Side-chain swaps in a minibinder against a TPR protein

A tryptophan on a loop of the target stood out at this site, with side chains from several parts of the starting binder gathered around it. The target was a tetratricopeptide repeat (TPR) protein from Verrucomicrobiota, possibly a single domain of it, and the binder was a helical minibinder of 87 residues. All structures and outcomes here came from computed predictions, and no affinity was measured.

Target sequence: MSENEYISELRARWPRGWSSDQPNFEATPETIALADEAVREFPDSPKLWCMRGDLIQLASESCPHSLDDVLACYQRATEIDPQFVEAWESMGHFHSAVLDDEHTAQRFFNEAERLSGHHVA

Starting binder: MITKAEILERRMRQVEEQLDKGMVGAAGAGLMFVLSSAGPTEEVIKFAKEAIKRLKELLESGDLSEEEKAEIKEQIEEAEEALAANQ

Modelled complex:
Amino acid sequence: MSENEYISELRARWPRGWSSDQPNFEATPETIALADEAVREFPDSPKLWCMRGDLIQLASESCPHSLDDVLACYQRATEIDPQFVEAWESMGHFHSAVLDDEHTAQRFFNEAERLSGHHVA
Amino acid sequence: MITKAEILERRMRQVEEQLDKGMVGAAGAGLMFVLSSAGPTEEVIKFAKEAIKRLKELLESGDLSEEEKAEIKEQIEEAEEALAANQ
Repeated sequence: MSENEYISELRARWPRGWSSDQPNFEATPETIALADEAVREFPDSPKLWCMRGDLIQLASESCPHSLDDVLACYQRATEIDPQFVEAWESMGHFHSAVLDDEHTAQRFFNEAERLSGHHVA
Repeated sequence: MITKAEILERRMRQVEEQLDKGMVGAAGAGLMFVLSSAGPTEEVIKFAKEAIKRLKELLESGDLSEEEKAEIKEQIEEAEEALAANQ
């Protein structure tokens, strides 16, 4: 599959917790396996790394990946493309909501704002 | 160990603060994550309605690029579809 085909397929399988006739609150093991395959095939795609990190967070408790794996996905995306705003936003939200580390989160949100061309406070 | 409910509450609070600061990109990303991970409880519905309202206000009055405007319009549309399905 191409990079864009992976992105499209992952989006089609994305959890839709409350907007679906059959609510899907968690990424399935098959969706996680597809995300693993996607970054194996396209290891230099910051978008696919961010999508994998997001899907691991949305996975069931049976998912073999850890919270450290989520952070590593976002960090890999920023290493590939430091201008990839989505990765900085994702790290901010992860540190704020999951790690309860607002100070670190604000540094990442500020970087996302700087890269978007917005004023940083 | 933090629970999914606690994480959800923190995400919603962070989005509200970002909307207060006009940080549209981060707020939109947070809103989409909440909609992917949460069921349509009274609290989440109230949050989503307020977030949409504030995103529309920022869309009209903010100094946003055309790319940013297009992304935010898409996010608003998706969120409104979710609300309609659960109202």

The tryptophan was target Trp18. Beyond it, binder helices 1 and 2 lay against the target's helices, reaching Gln57, Leu58, His93, Ala97 and Phe109. Each round made one swap in the reference, meaning the best binder up to that point.

Round 1 swapped isoleucine 7 to leucine in helix 1, and the variant underperformed the reference in the prediction. Ile7 had rested on target Val98, whereas Leu7 leaned on target Gln57. Binder Arg11 gained contact with target His93, and binder Ser36 left target Leu58. Since both side chains are hydrophobic and equal in size, branching probably mattered. Ile7 stayed.

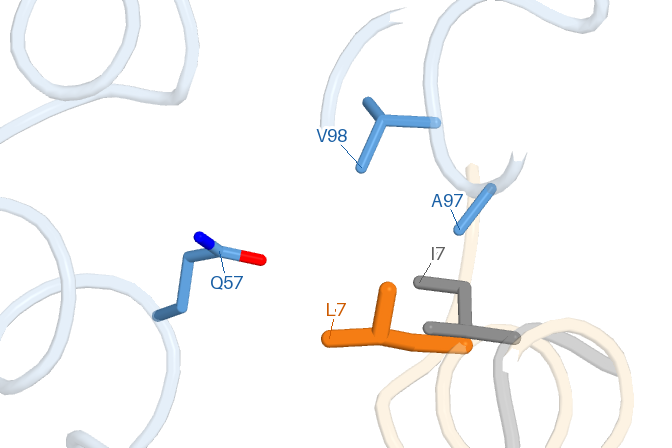
Isoleucine 7 to leucine, with the old side chain gray, the new one orange, and target Gln57, Ala97 and Val98 blue. These views use one predicted model apiece and draw its polar contacts as dashes; the text follows the consensus of the predictions, so the two can differ.

Round 2 changed glycine 39 to glutamate, for which tighter binding was computed. In the loop after helix 2, Gly39 had only grazed target Gly17, Trp18 and Phe25. Glu39 packed against Phe25, and neighbouring binder Pro40 joined it there. Better coverage of that aromatic ring was the likely benefit, and the swap was carried forward.

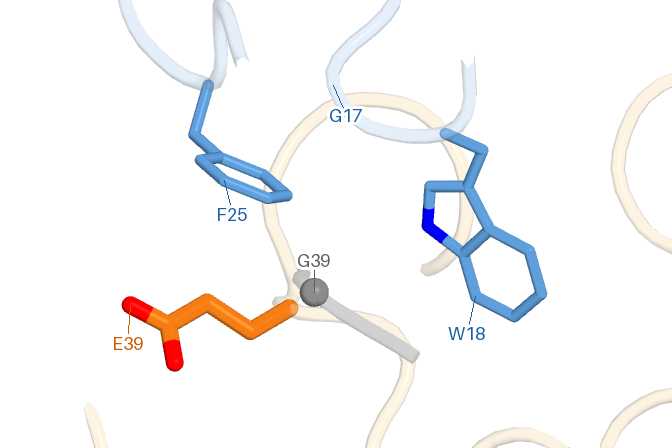
Glycine 39 to glutamate, with target Gly17, Trp18 and Phe25.

In round 3, serine 36 to glutamine was predicted to be strongly detrimental to binding. Ser36, in helix 2, had hydrogen-bonded to target Trp14 and touched target Leu58. Gln36 kept the hydrogen bond but lay against Trp14 instead of Leu58, suggesting that a longer side chain fitted poorly here. Ser36 was retained.

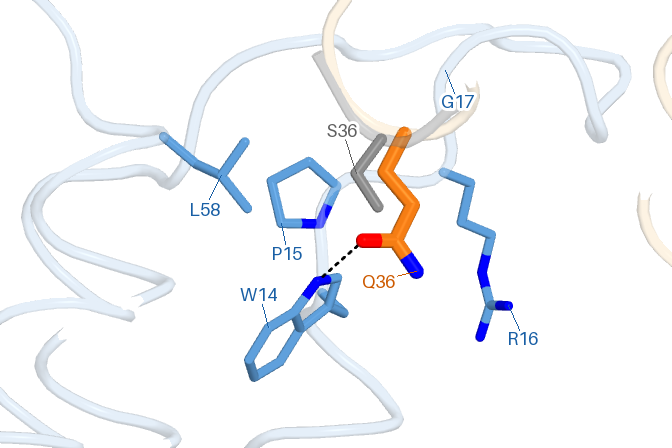
Serine 36 to glutamine, with target Trp14, Pro15, Arg16, Gly17 and Leu58.

Following glutamate 68 to valine in round 4, the binder was expected to bind more tightly. This helix 4 position gave up a hydrogen bond to target His118, and Val68 only brushed target Ser116. Elsewhere, target His93 gained a hydrogen bond with the backbone of binder Gly30 and packing from binder Phe33, so the benefit may have been indirect. The variant became the reference.

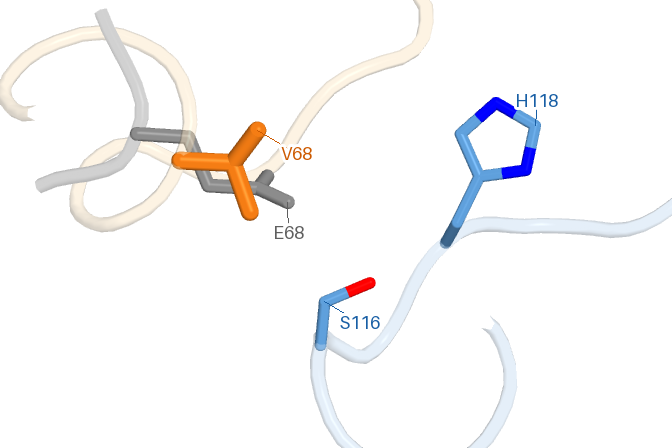
Glutamate 68 to valine, with target Ser116 and His118.

Round 5, glutamine 18 to leucine in binder helix 1, outperformed the reference in the model. Gln18 had scarcely reached target His93 and Phe109, while Leu18 settled against Phe109. A hydrophobic side chain on that ring plausibly outweighed the packing lost between binder Met23 and Phe109 and between binder Phe33 and His93. Leu18 was kept.

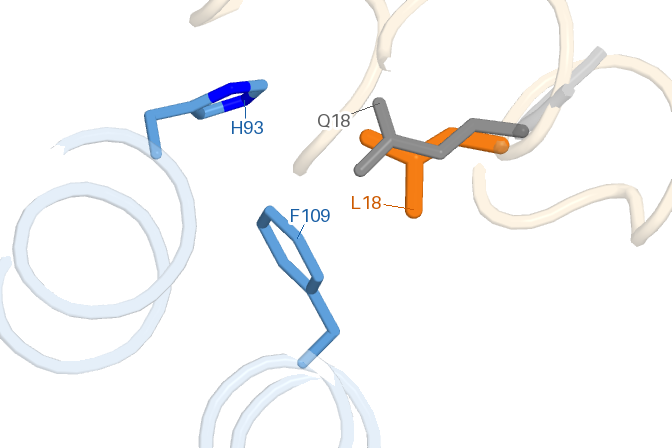
Glutamine 18 to leucine, with target His93 and Phe109.

For arginine 10 to alanine, in round 6, much weaker binding was computed. From helix 1, Arg10 had hydrogen-bonded to the backbone of target Ala97, formed a salt bridge with target Asp100 and packed against both. Ala10 kept only the packing on Ala97. Losing the charged group and its polar contacts was the likely cost, and the swap was dropped.

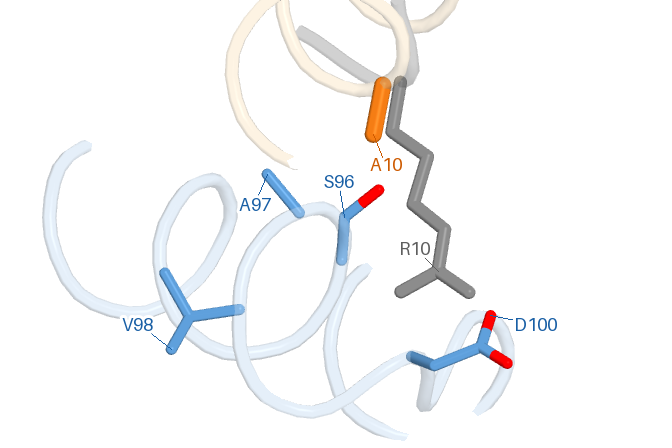
Arginine 10 to alanine, with target Ser96, Ala97, Val98 and Asp100.

In round 7, alanine 82 to leucine was neutral for predicted binding. Ala82, in helix 4, had only a light contact with target Trp18 in the reference. Leu82 packed against the ring, while binder Ser36 lost target Leu58. The extra bulk brought no evident advantage, so Ala82 stayed.

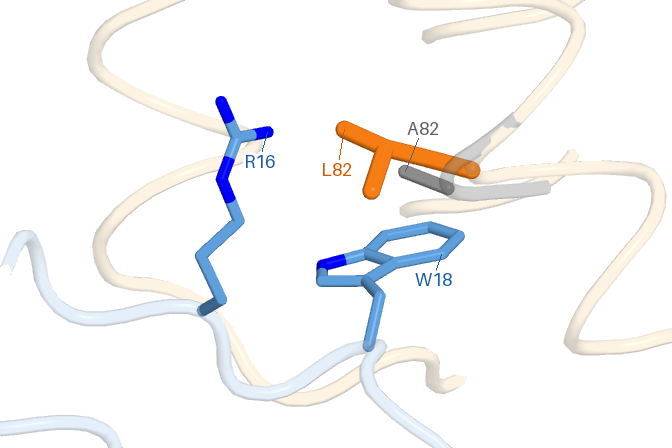
Alanine 82 to leucine, with target Arg16 and Trp18.

After round 8 swapped alanine 26 to arginine, the binder was expected to bind far less tightly. Ala26, in helix 2, had sat on target Phe109 with its backbone hydrogen-bonded to target Glu89 and His93. Arg26 packed against all of them, trading those bonds for a salt bridge to Glu89 and a hydrogen bond to the Phe109 backbone. The binder shifted, however, and although its Ile2 and Lys4 gained contacts, its Arg10 lost target Asp100 and the hydrogen bond to target Ala97. Arginine seemed too large for so close an approach and was discarded.

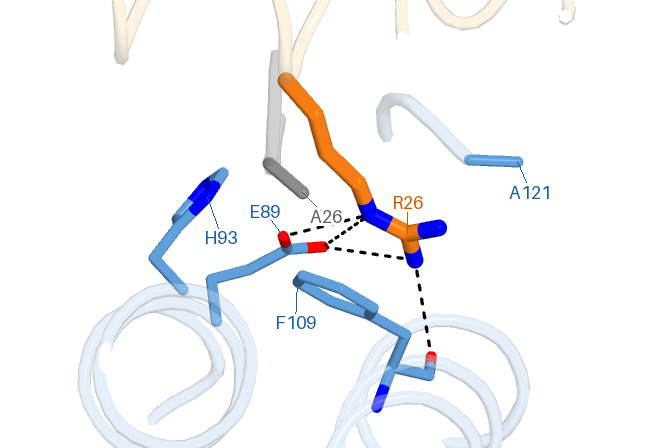
Alanine 26 to arginine, with target Glu89, His93, Phe109 and Ala121.

Round 9, lysine 21 to tyrosine, matched the reference in the prediction. Lys21, in helix 1, had hydrogen-bonded to target Gln106, but Tyr21 found no lasting partner. Binder Gln14 also lost its hydrogen bond to target Glu102. Neither bond appeared essential, and the reference was unchanged.

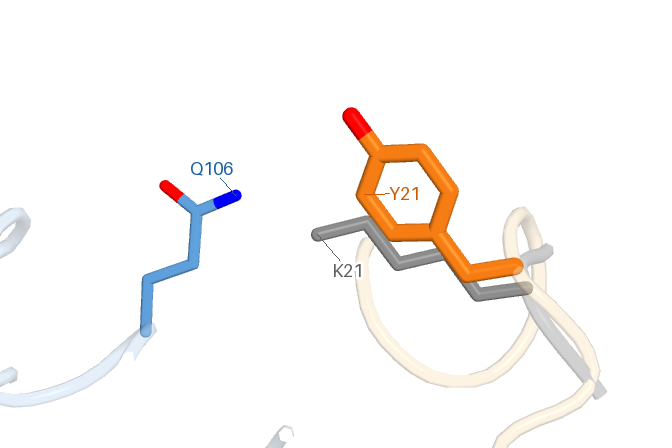
Lysine 21 to tyrosine, with target Gln106.

Round 10 changed valine 44 to methionine, and computed binding was essentially unaltered. Both side chains reached from helix 3 to target Trp18, and binder Ala48 now touched the ring too. Valine apparently supplied enough hydrophobic contact already, and it remained.

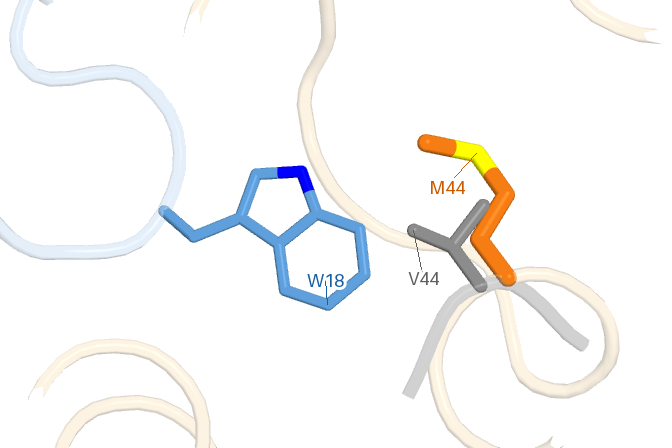
Valine 44 to methionine, with target Trp18.

In round 11, glutamine 14 to glutamate was modelled as neutral for binding. This helix 1 position kept its hydrogen bond to target Ser96 and its packing on Ser96 and target Phe109, but its bond to target Glu102 became a close pairing of negative charges. Binder Met23 gained target Asn110, and binder Ser36 lost target Leu58. The contacts did not explain why the like charges were tolerated. Gln14 stayed.

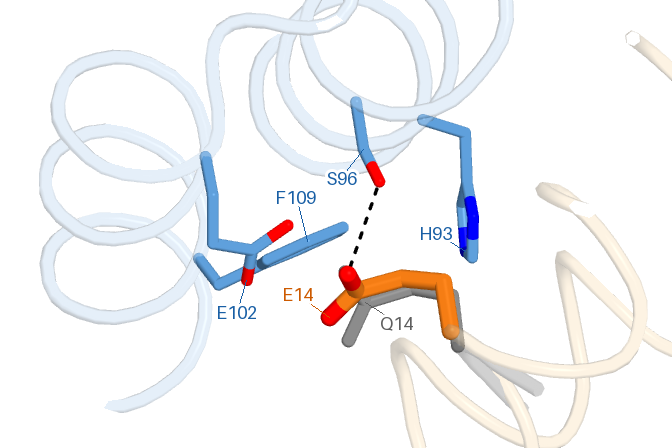
Glutamine 14 to glutamate, with target His93, Ser96, Glu102 and Phe109.

Following proline 40 to glutamate in round 12, the binder was predicted to bind less tightly. Pro40 had lain against target Trp18 and Phe25, whereas Glu40 held no stable contact. The backbone bond from binder Ala38 to Trp18 also went, as did binder Ser36's contact with target Leu58. New backbone bonds from binder Gly22 and Val24 to the target's C-terminal tail did not compensate. Proline probably both shaped the loop and covered the rings, and it was retained.

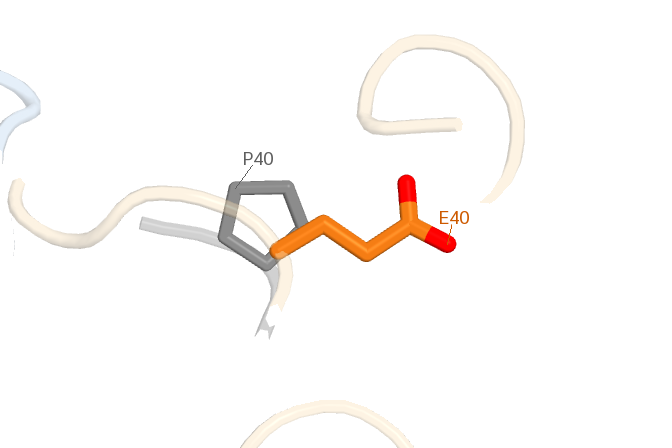
Proline 40 to glutamate, with the old binder laid onto the new pose and no target residue near enough to draw.

Round 13, phenylalanine 33 to valine, fell short of the reference in the model. Phe33 had extended from helix 2 to target Asp54, Gln57 and Leu58. Val33 made no persistent contact, presumably because it was too short. Binder Ser36 also left Leu58, while binder Met23 regained target Phe109. The swap was dropped.

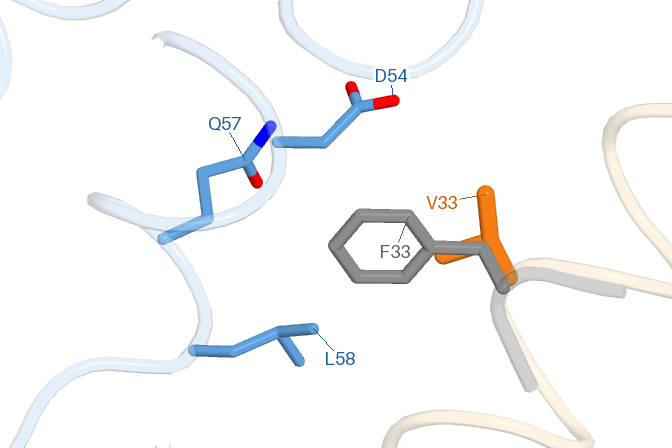
Phenylalanine 33 to valine, with target Asp54, Gln57 and Leu58.

For glutamate 39 to tyrosine, in round 14, about the same binding was computed. Tyr39 rested on target Phe25 as Glu39 had, suggesting that the earlier gain in this loop owed more to packing than to negative charge. Glu39 stayed.

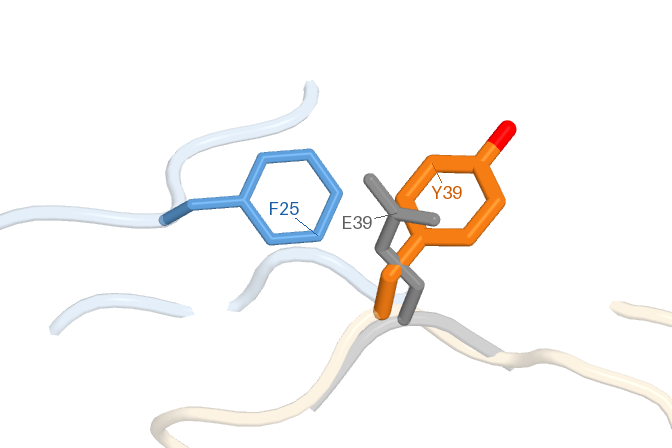
Glutamate 39 to tyrosine, with target Phe25.

In round 15, leucine 83 to threonine had a neutral effect on predicted binding. The smaller, more polar Thr83 still met target Trp18 from helix 4, so that contact did not seem to require leucine. The reference kept Leu83.

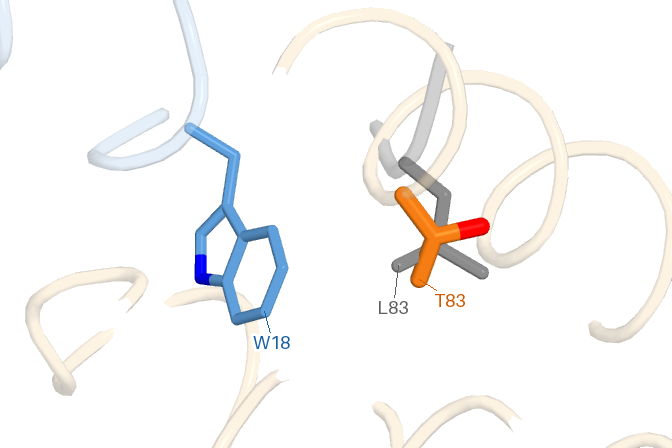
Leucine 83 to threonine, with target Trp18.

With serine 36 to phenylalanine in round 16, the binder was expected to hold the target less tightly. Phe36 left target Leu58 for target Trp14 and Arg16, and the backbone of binder Gly25 gained a hydrogen bond to target His118. Both larger residues tried here had now fared worse than serine, which stayed. Size seemed a likelier cause than the Leu58 contact alone, since that had also vanished in neutral rounds.

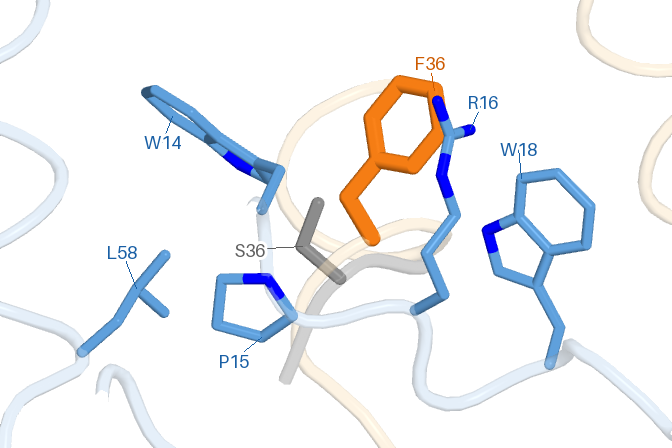
Serine 36 to phenylalanine, with target Trp14, Pro15, Arg16, Trp18 and Leu58.

Round 17, asparagine 86 to tyrosine, came out level with the reference in the prediction. Asn86, in helix 4, had packed against target Trp18 and hydrogen-bonded to its backbone. Tyr86 kept only the packing, so either the bond mattered little or the ring made up for it. Asn86 remained.

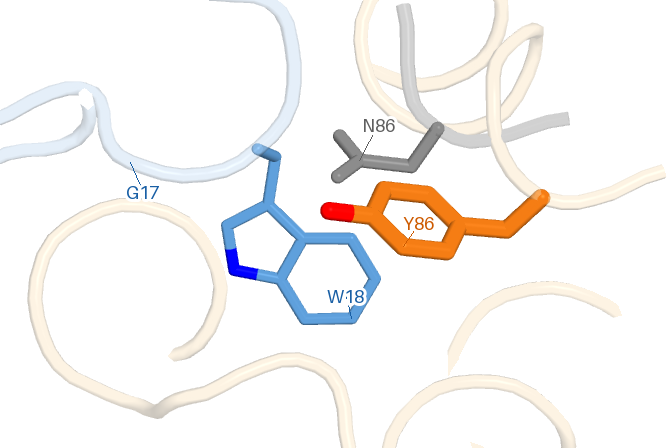
Asparagine 86 to tyrosine, with target Gly17 and Trp18.

Round 18 swapped aspartate 63 to histidine, leaving computed binding about the same. Asp63, in the loop before helix 4, had no regular partner on the target, and His63 merely skimmed target Val120. The swap was not adopted.

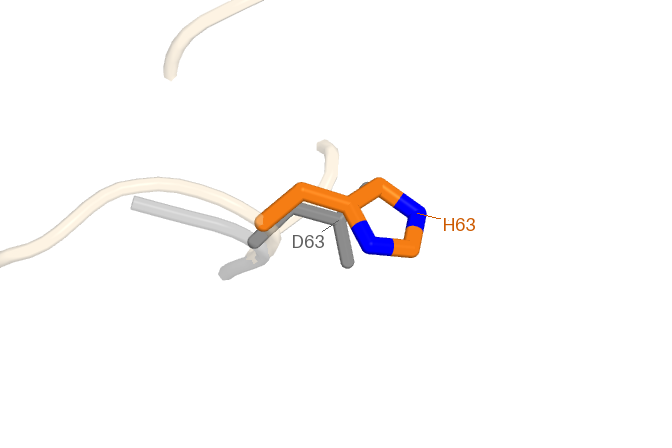
Aspartate 63 to histidine, with no target residue near enough to draw.

In round 19, glutamate 71 to arginine was predicted to be beneficial for binding. Glu71, in helix 4, had not engaged the target consistently. Arg71 lay along target Glu86 and formed a salt bridge with target Glu89. Binder Phe33 added packing on target Ser90 and His93, as did binder Lys4 on target Glu26. A long, positive side chain probably suited this acidic patch, and unlike Arg26 it reached Glu89 without costing binder Arg10 its contacts. The swap was kept.

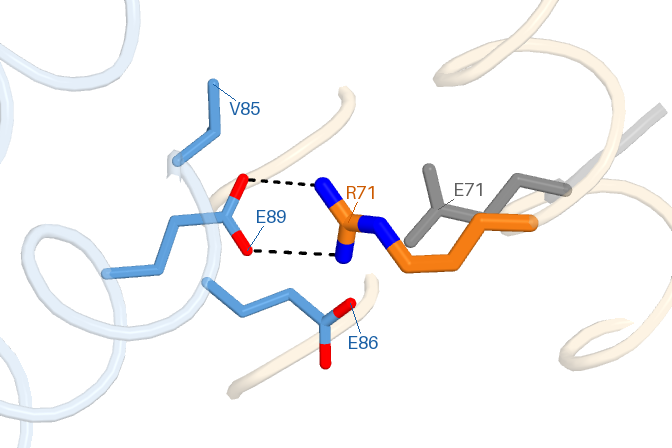
Glutamate 71 to arginine, with target Val85, Glu86 and Glu89.

The best design overall combined glutamine 18 to leucine, glycine 39 to glutamate, glutamate 68 to valine and glutamate 71 to arginine. It was predicted to be far better than the starting binder, and its interface was modelled with confidence.

Final binder: MITKAEILERRMRQVEELLDKGMVGAAGAGLMFVLSSAEPTEEVIKFAKEAIKRLKELLESGDLSEEVKARIKEQIEEAEEALAANQ

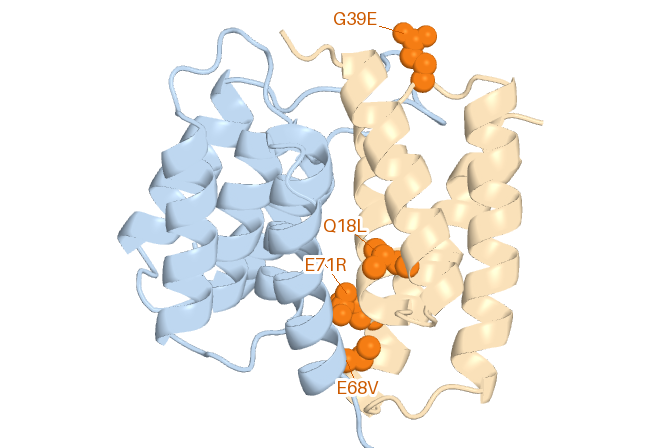
The final complex, with the target pale blue, the binder pale orange and the side chains that differ from the start as orange spheres.

Along the target's helices, the predictions favored arginine at binder positions 10 and 71, facing target Asp100 and Glu89. They also favored a large hydrophobic side chain such as phenylalanine at 33, against target Asp54, Gln57 and Leu58, and leucine at 18, against target Phe109. Valine was preferred to glutamate at 68, for less clear reasons. At target Trp18 and Phe25, they favored proline at binder position 40 and a side chain at 39 able to cover Phe25, with glutamate and tyrosine serving about equally.

The swaps tried at binder positions 44, 82, 83 and 86 kept contact with target Trp18 and made little predicted difference, and those at 14, 21 and 63 were also tolerated. The predictions argued against leucine in place of binder Ile7, glutamate in place of Pro40 and shortening Phe33. They argued most strongly against trimming binder Arg10 or putting a long polar side chain at Ala26 or Ser36, where small residues appeared to let helix 2 sit close to the target.